A minibinder against a cardiolipin synthase N-terminal domain-containing protein

The target is a cardiolipin synthase N-terminal domain-containing protein from Planococcaceae, or possibly one domain of it. Its site is mostly helical, a surface rich in threonine and nonpolar side chains and bordered by lysines.

Target sequence: MGKKKNDSSMVGKAVTVAETALTLYTLQDVAKQKDFKMGNKLIWTPIVTFGKFVGPAAYYMFGRKSK

Starting binder sequence: PSIKELKKMAAKIISTISGILDFIIAPTTTTLMTIAYFIEDVLGDEELGDKVVGEAMKEYIKLQIIKINIIDDVENELDDIIEKVEEAENN

Predicted starting complex, target first:
């Protein structure tokens, strides 16, 4: 049980760590931006925080202004 | 219910608990970030605003670690229940 559980539990933990890292990176990027292609930081902050992987993807596709 | 069905129920319980925890974590993080924006954009204090962003990031990490620990504890309890059912079914 422990060995099988460790394999399955480690996948879930890895997904959560990846989600956490992406959310942190993306929130820092949102906080630094002065201008957005669409919306503003008040709109994108909850989208990125609540949206997990989809939120950050939407931000980079539709919110972030090209540099 | 079969062992397969019990495992499906356990997965749904874990997913539900995870979703509930996310609805606690995300508003907390959003609120702290909004406070940081007010400090930077309205009060004009970029240094303090950046510090509050840093605190929001630290808090998000702490809450995510707490989430991992809660999920692990629930998984252990559900695995124990399923193991006992498997043993009873094999006897």
């Amino acid at each position: 049980m422990g060995k099988k559980k460790n394999d399955s539990s480690m996948v879930g933990k890895a997904v959560t760590v990846a989600e956490t890292a992406l959310t942190l990176y993306t929130l820092q990027d949102v906080a630094k931006q002065k201008d957005f292609k669409m919306g503003n930081k008040l709109i994108w902050t909850p989208i990125v925080t609540f949206g997990k992987f989809v939120g950050p993807a939407a931000y980079y596709m539709f919110g972030r202004k090209s540099k | 219910p079969s062992i397969k069905e019990l495992k499906k129920m356990a997965a749904k319980i874990i997913s539900t608990i995870s979703g509930i925890l996310d609805f606690i974590i995300a508003p907390t993080t959003t609120t702290l970030m909004t406070i940081a924006y007010f400090i930077e954009d309205v009060l004009g204090d970029e240094e303090l605003g950046d510090k509050v962003v840093g605190e929001a990031m630290k808090e998000y990490i702490k809450l995510q670690i707490i989430k991992i620990n809660i999920i692990d504890d629930v998984e252990n309890e559900l695995d124990d229940i399923i193991e006992k059912v498997e043993e009873a079914e094999n006897n």

The binder engages this site with two helices. Each candidate makes replacements in the working design, the best one so far. All structures and changes in binding are computed rather than measured.

The D72E variant is predicted to bind about as tightly as the starting design. On the second helix, either acid forms a salt bridge with the target's K13, so the extra length seems immaterial. D72 stays.

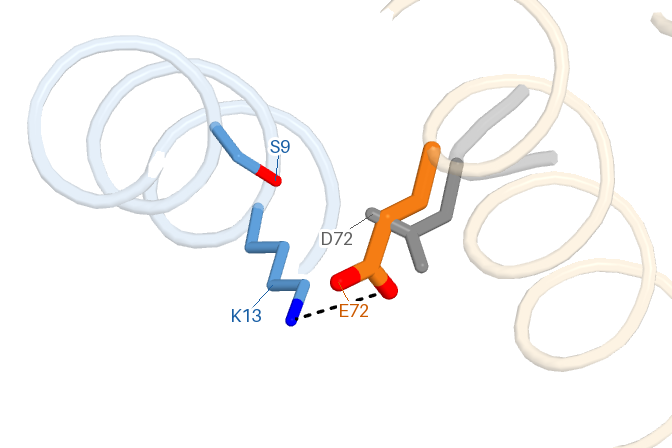
D72E beside target S9 and K13, with the old side chain gray, the new one orange and target residues blue. These views use one predicted model apiece and draw its polar contacts as dashes; the discussion ignores those that don't recur across predictions.

When Y60Q is introduced into the second helix, predicted binding declines. Tyrosine lies against the target's T20, T23 and L24, whereas glutamine keeps only L24, and the binder's Q64 loses its hydrogen bond to T20. A flat ring may suit this spot better than a flexible amide. Y60 is retained.

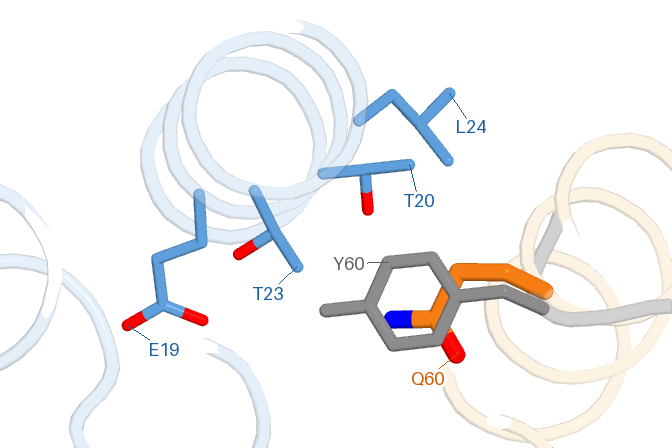
Y60Q with target E19, T20, T23 and L24.

Taken together, I61L and Q64F are expected to bind far less tightly than the working design, and are dropped. Leucine loses isoleucine's contact with target L24. Phenylalanine spreads over target T16, V17 and T20 but cannot make glutamine's hydrogen bond to T20. Elsewhere, binder I68 leaves target K13, while binder E40 and V53 gain target K41 and A31, respectively. Either replacement could be responsible.

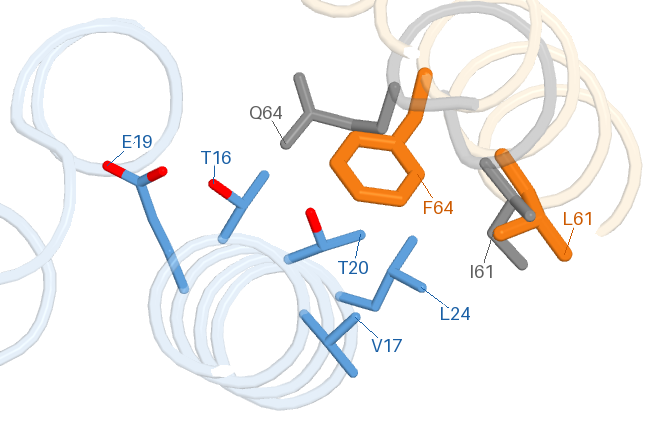
I61L and Q64F among target T16, V17, T20 and L24.

The candidate carrying A26H and N76Q is predicted to bind less tightly and is set aside. On the first helix, histidine meets target T49 and F50 as alanine does, though binder Q64 loses its hydrogen bond. Position 76 has no lasting contact in either form, which makes bulk at 26 the likelier cause.

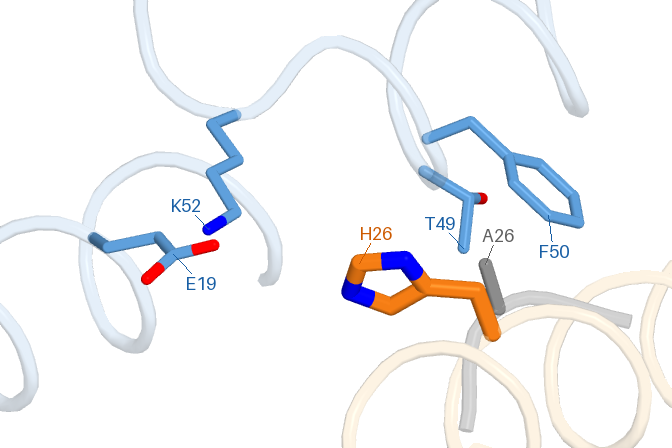
A26H near target E19, T49, F50 and K52.

With E46Q in the second helix, modelled binding holds steady. The neutral amide gives up a salt bridge to target K34, suggesting that this ion pair contributes little. The working design is unchanged.

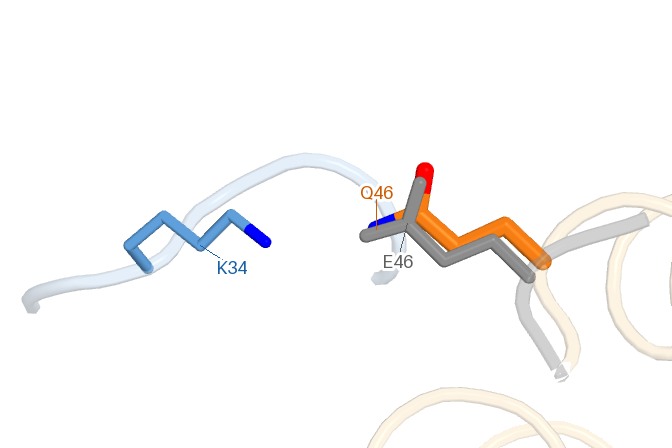
E46Q and target K34.

On its own, A26I is expected to weaken binding greatly. Isoleucine still rests on target T49 and F50, but the binder's neighboring P27 loses F50, even as its T34 gains target L42. A branched side chain probably props apart surfaces that alanine lets close. A26 stays.

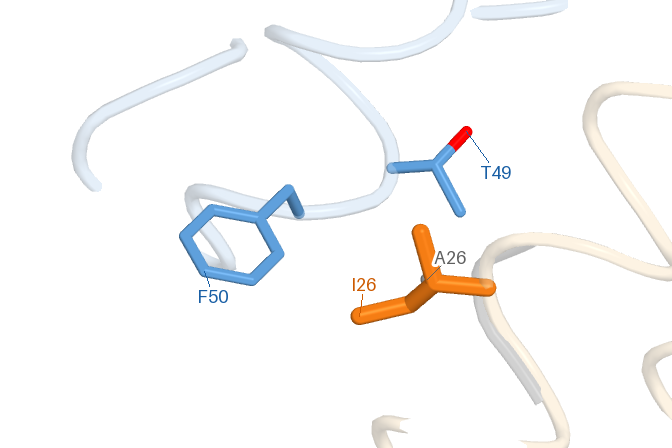
A26I against target T49 and F50.

The E83Q variant has about the same predicted affinity as the working design and is not adopted. Far along the second helix, neither side chain keeps hold of the target, so the charge apparently matters little.

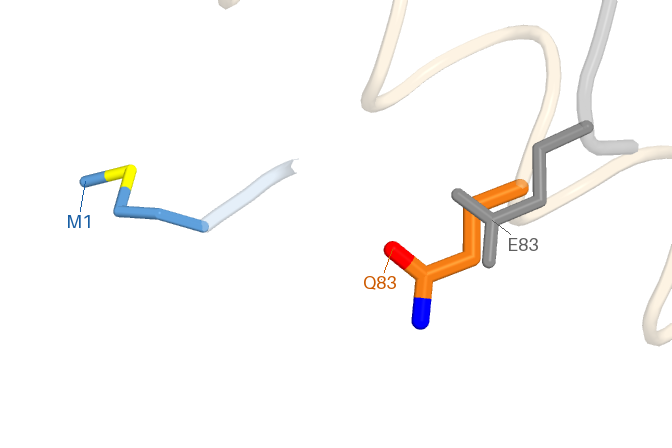
E83Q with target M1.

When T34Y enters the first helix, predicted binding improves. Threonine only grazes target L42. Tyrosine packs against target L42, T45 and P46 and forms a hydrogen bond to the L42 backbone. The larger side chain plausibly fills space that threonine leaves open. This candidate becomes the working design.

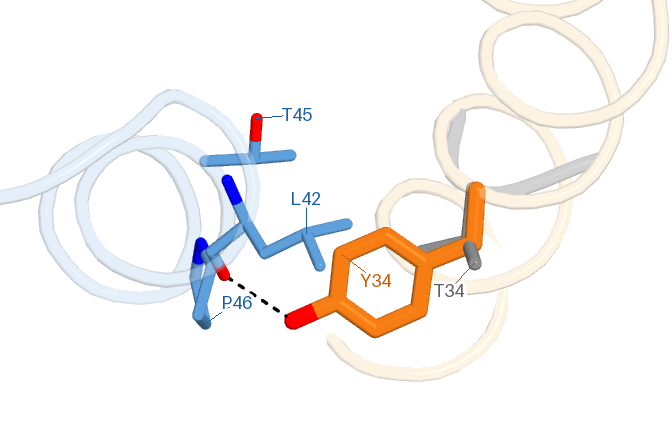
T34Y beside target L42, T45 and P46.

As a pair, D22G and Y37D are expected to weaken binding severely, and both are discarded. Glycine removes the first helix's salt bridge to target K52, along with a close approach to the like-charged target E19, and it generally destabilizes helices. Aspartate at 37 gives up tyrosine's packing against target A31 and T45 and its hydrogen bond to T45. It pairs with target K41, but binder D41 loses that same partner. The costs of the two replacements cannot be separated.

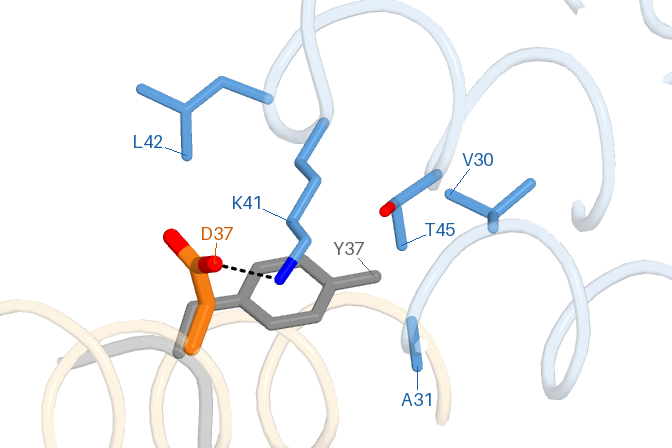
Y37D among target A31, K41, L42 and T45.

The candidate with E40Q and D41E is predicted to match the working design, which stands. Position 40 of the first helix only skims the target in either form, and glutamate at 41 preserves the salt bridge to target K41. A new contact between binder V53 and target A31 brings no evident benefit.

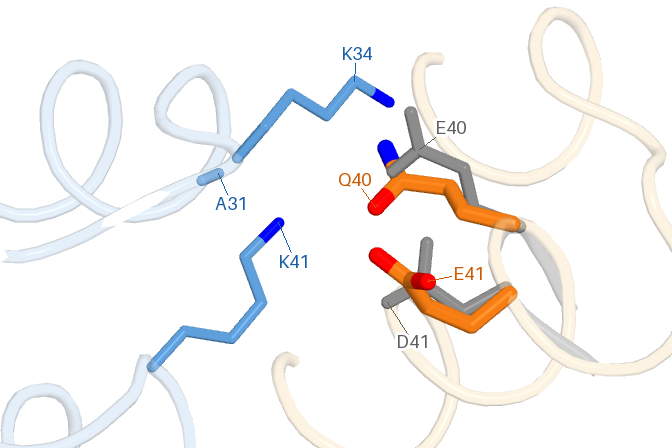
E40Q and D41E near target A31, K34 and K41.

When M33I and D72L are introduced, computed binding declines. Isoleucine keeps methionine's contacts with target L27 and T45, and binder Y37 gains target L42. Leucine, however, loses both packing and the salt bridge with target K13, merely brushing target S9. The lost charge is a plausible cause, although branching at 33 may contribute. Neither is kept.

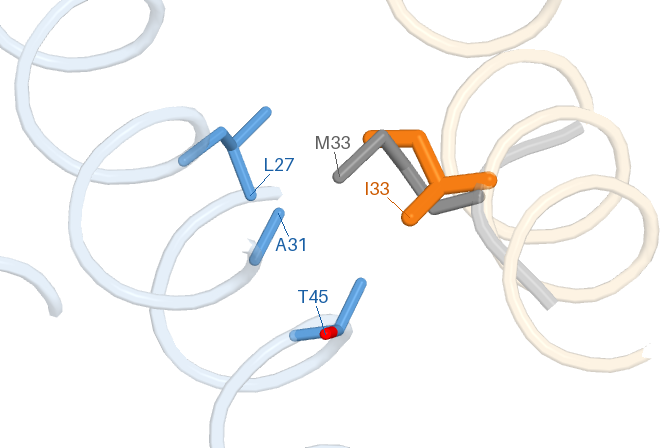
M33I with target L27, A31 and T45.

Taken alone, E46L is expected to bind about as tightly as the working design. Glutamate now only grazes target K34 and leucine finds no stable partner, again suggesting a peripheral position. E46 remains.

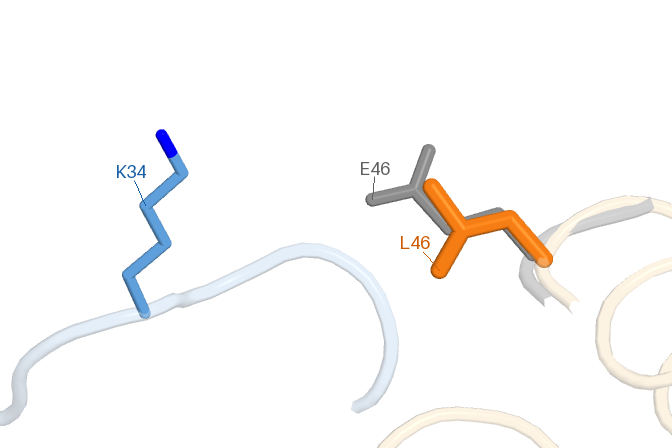
E46L and target K34.

The Y60A variant is predicted to bind less tightly and is rejected. Alanine hardly reaches target L24 and leaves target T20 and T23 altogether. A methyl group seems too small to stand in for a ring, even though binder D22 no longer sits close to the like charge of target E19.

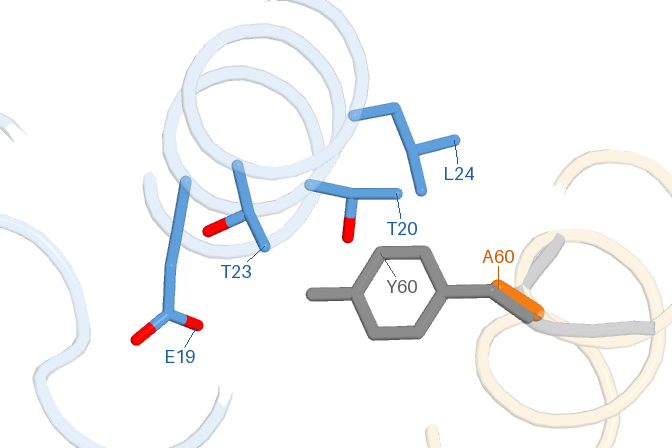
Y60A with target E19, T20, T23 and L24.

With P27T and Y60H together, modelled binding improves, and both pass into the working design. The contacts do not explain this well. Threonine touches target F50 less than proline does, histidine retains only target L24, and binder Q64 loses its hydrogen bond to target T20. Binder D22 is relieved of its closeness to target E19, but that also happens with Y60A. Removing proline may relax the first helix while histidine preserves a ring at 60, but neither can be credited alone.

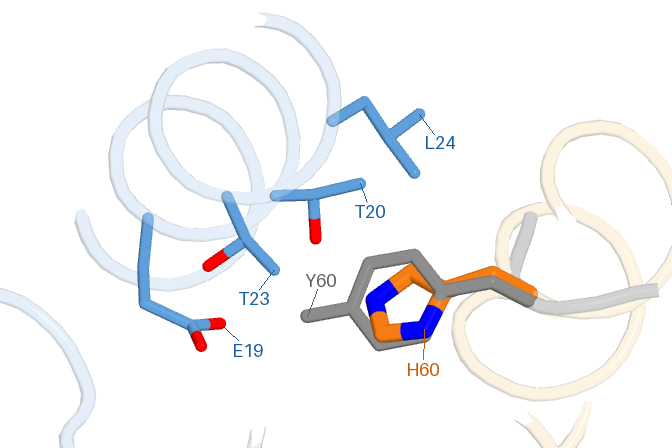
Y60H with target E19, T20, T23 and L24.

In combination, A26V and E40F are expected to bind far less tightly, and are not kept. Valine adds target P46 to alanine's contacts, while phenylalanine has no settled partner. Along the first helix, binder F23, Y34 and Y37 lose their packing against target F50, P46 and T45, respectively. This again suggests a wedge at 26, though E40F may share the blame.

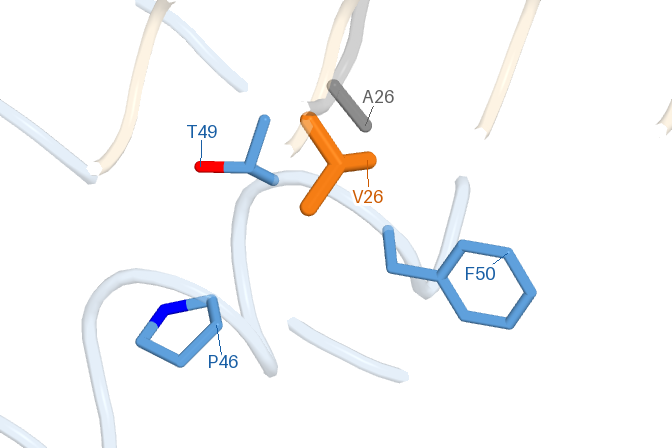
A26V against target P46, T49 and F50.

The E75D variant is predicted to bind about as tightly as the working design. Shortening this second-helix acid trades a glancing touch on target S9 for one on target K5, neither apparently important. E75 stays.

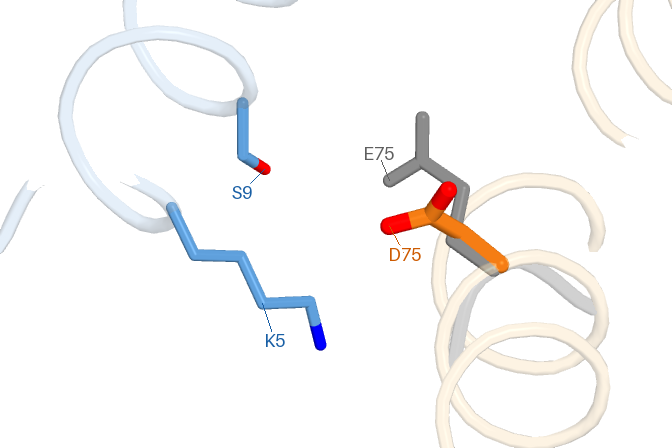
E75D near target K5 and S9.

When Y34L and M57L are introduced, computed binding holds steady. Leucine at 34 keeps target L42 but loses the backbone hydrogen bond and the contacts with target T45 and P46. Leucine at 57 covers target L24, L27 and Q28 just as methionine does. Unless the two changes offset each other, nonpolar contact with L42 may be what counts at 34. Neither is adopted.

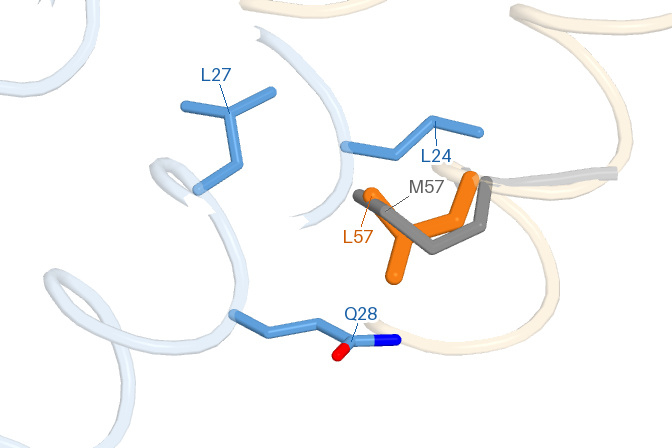
M57L beside target L24, L27 and Q28.

By itself, I68M is expected to leave affinity much the same. Both side chains lie against target K13 and T16, so this spot seems to accept either nonpolar shape. I68 is retained.

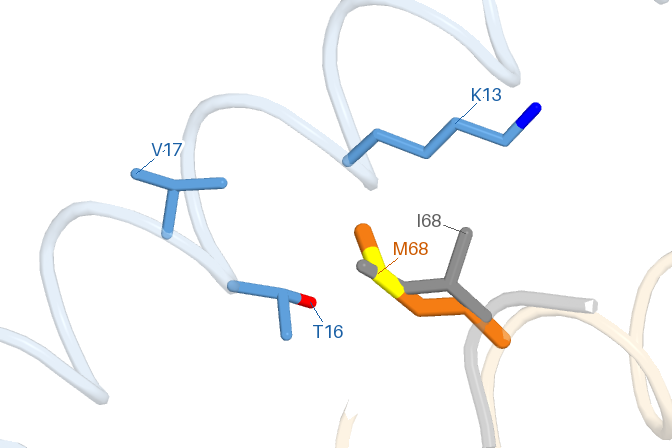
I68M near target K13, T16 and V17.

The best design carries P27T, T34Y and Y60H, and is predicted to bind far more tightly than the start, with a confidently modelled interface.

Final binder sequence: PSIKELKKMAAKIISTISGILDFIIATTTTTLMYIAYFIEDVLGDEELGDKVVGEAMKEHIKLQIIKINIIDDVENELDDIIEKVEEAENN

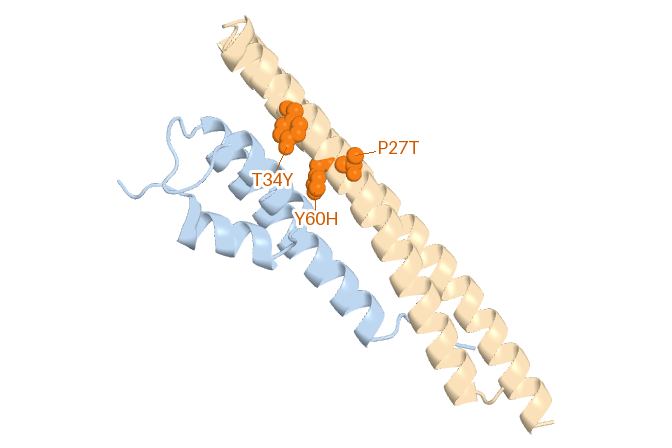
The final complex, with the target pale blue, the binder pale orange and the side chains changed by P27T, T34Y and Y60H as orange spheres.

On the binder's first helix, the predictions favor a small residue at 26, facing target T49 and F50, and a sizeable one at 34, tyrosine or perhaps leucine, reaching target L42. Binder F23, T29, T30, M33 and Y37 complete this face, with Y37 hydrogen bonded to target T45. On the second helix they favor nonpolar side chains at 57 and 61 over target L24, another at 68 against target K13 and T16, and a ring at 60, best as histidine accompanied by threonine at 27.

Acids at binder positions 22, 41 and 72 pair with the target's lysines, and either acid appears to serve at 41 and 72. Binder positions 46, 75 and 83 tolerate the changes tried. The predictions argue against enlarging A26 or putting glutamine or alanine at 60. On the weaker evidence of paired replacements, they also disfavor removing the acids at 22 and 72, exchanging Y37 for aspartate, and combining leucine at 61 with phenylalanine at 64.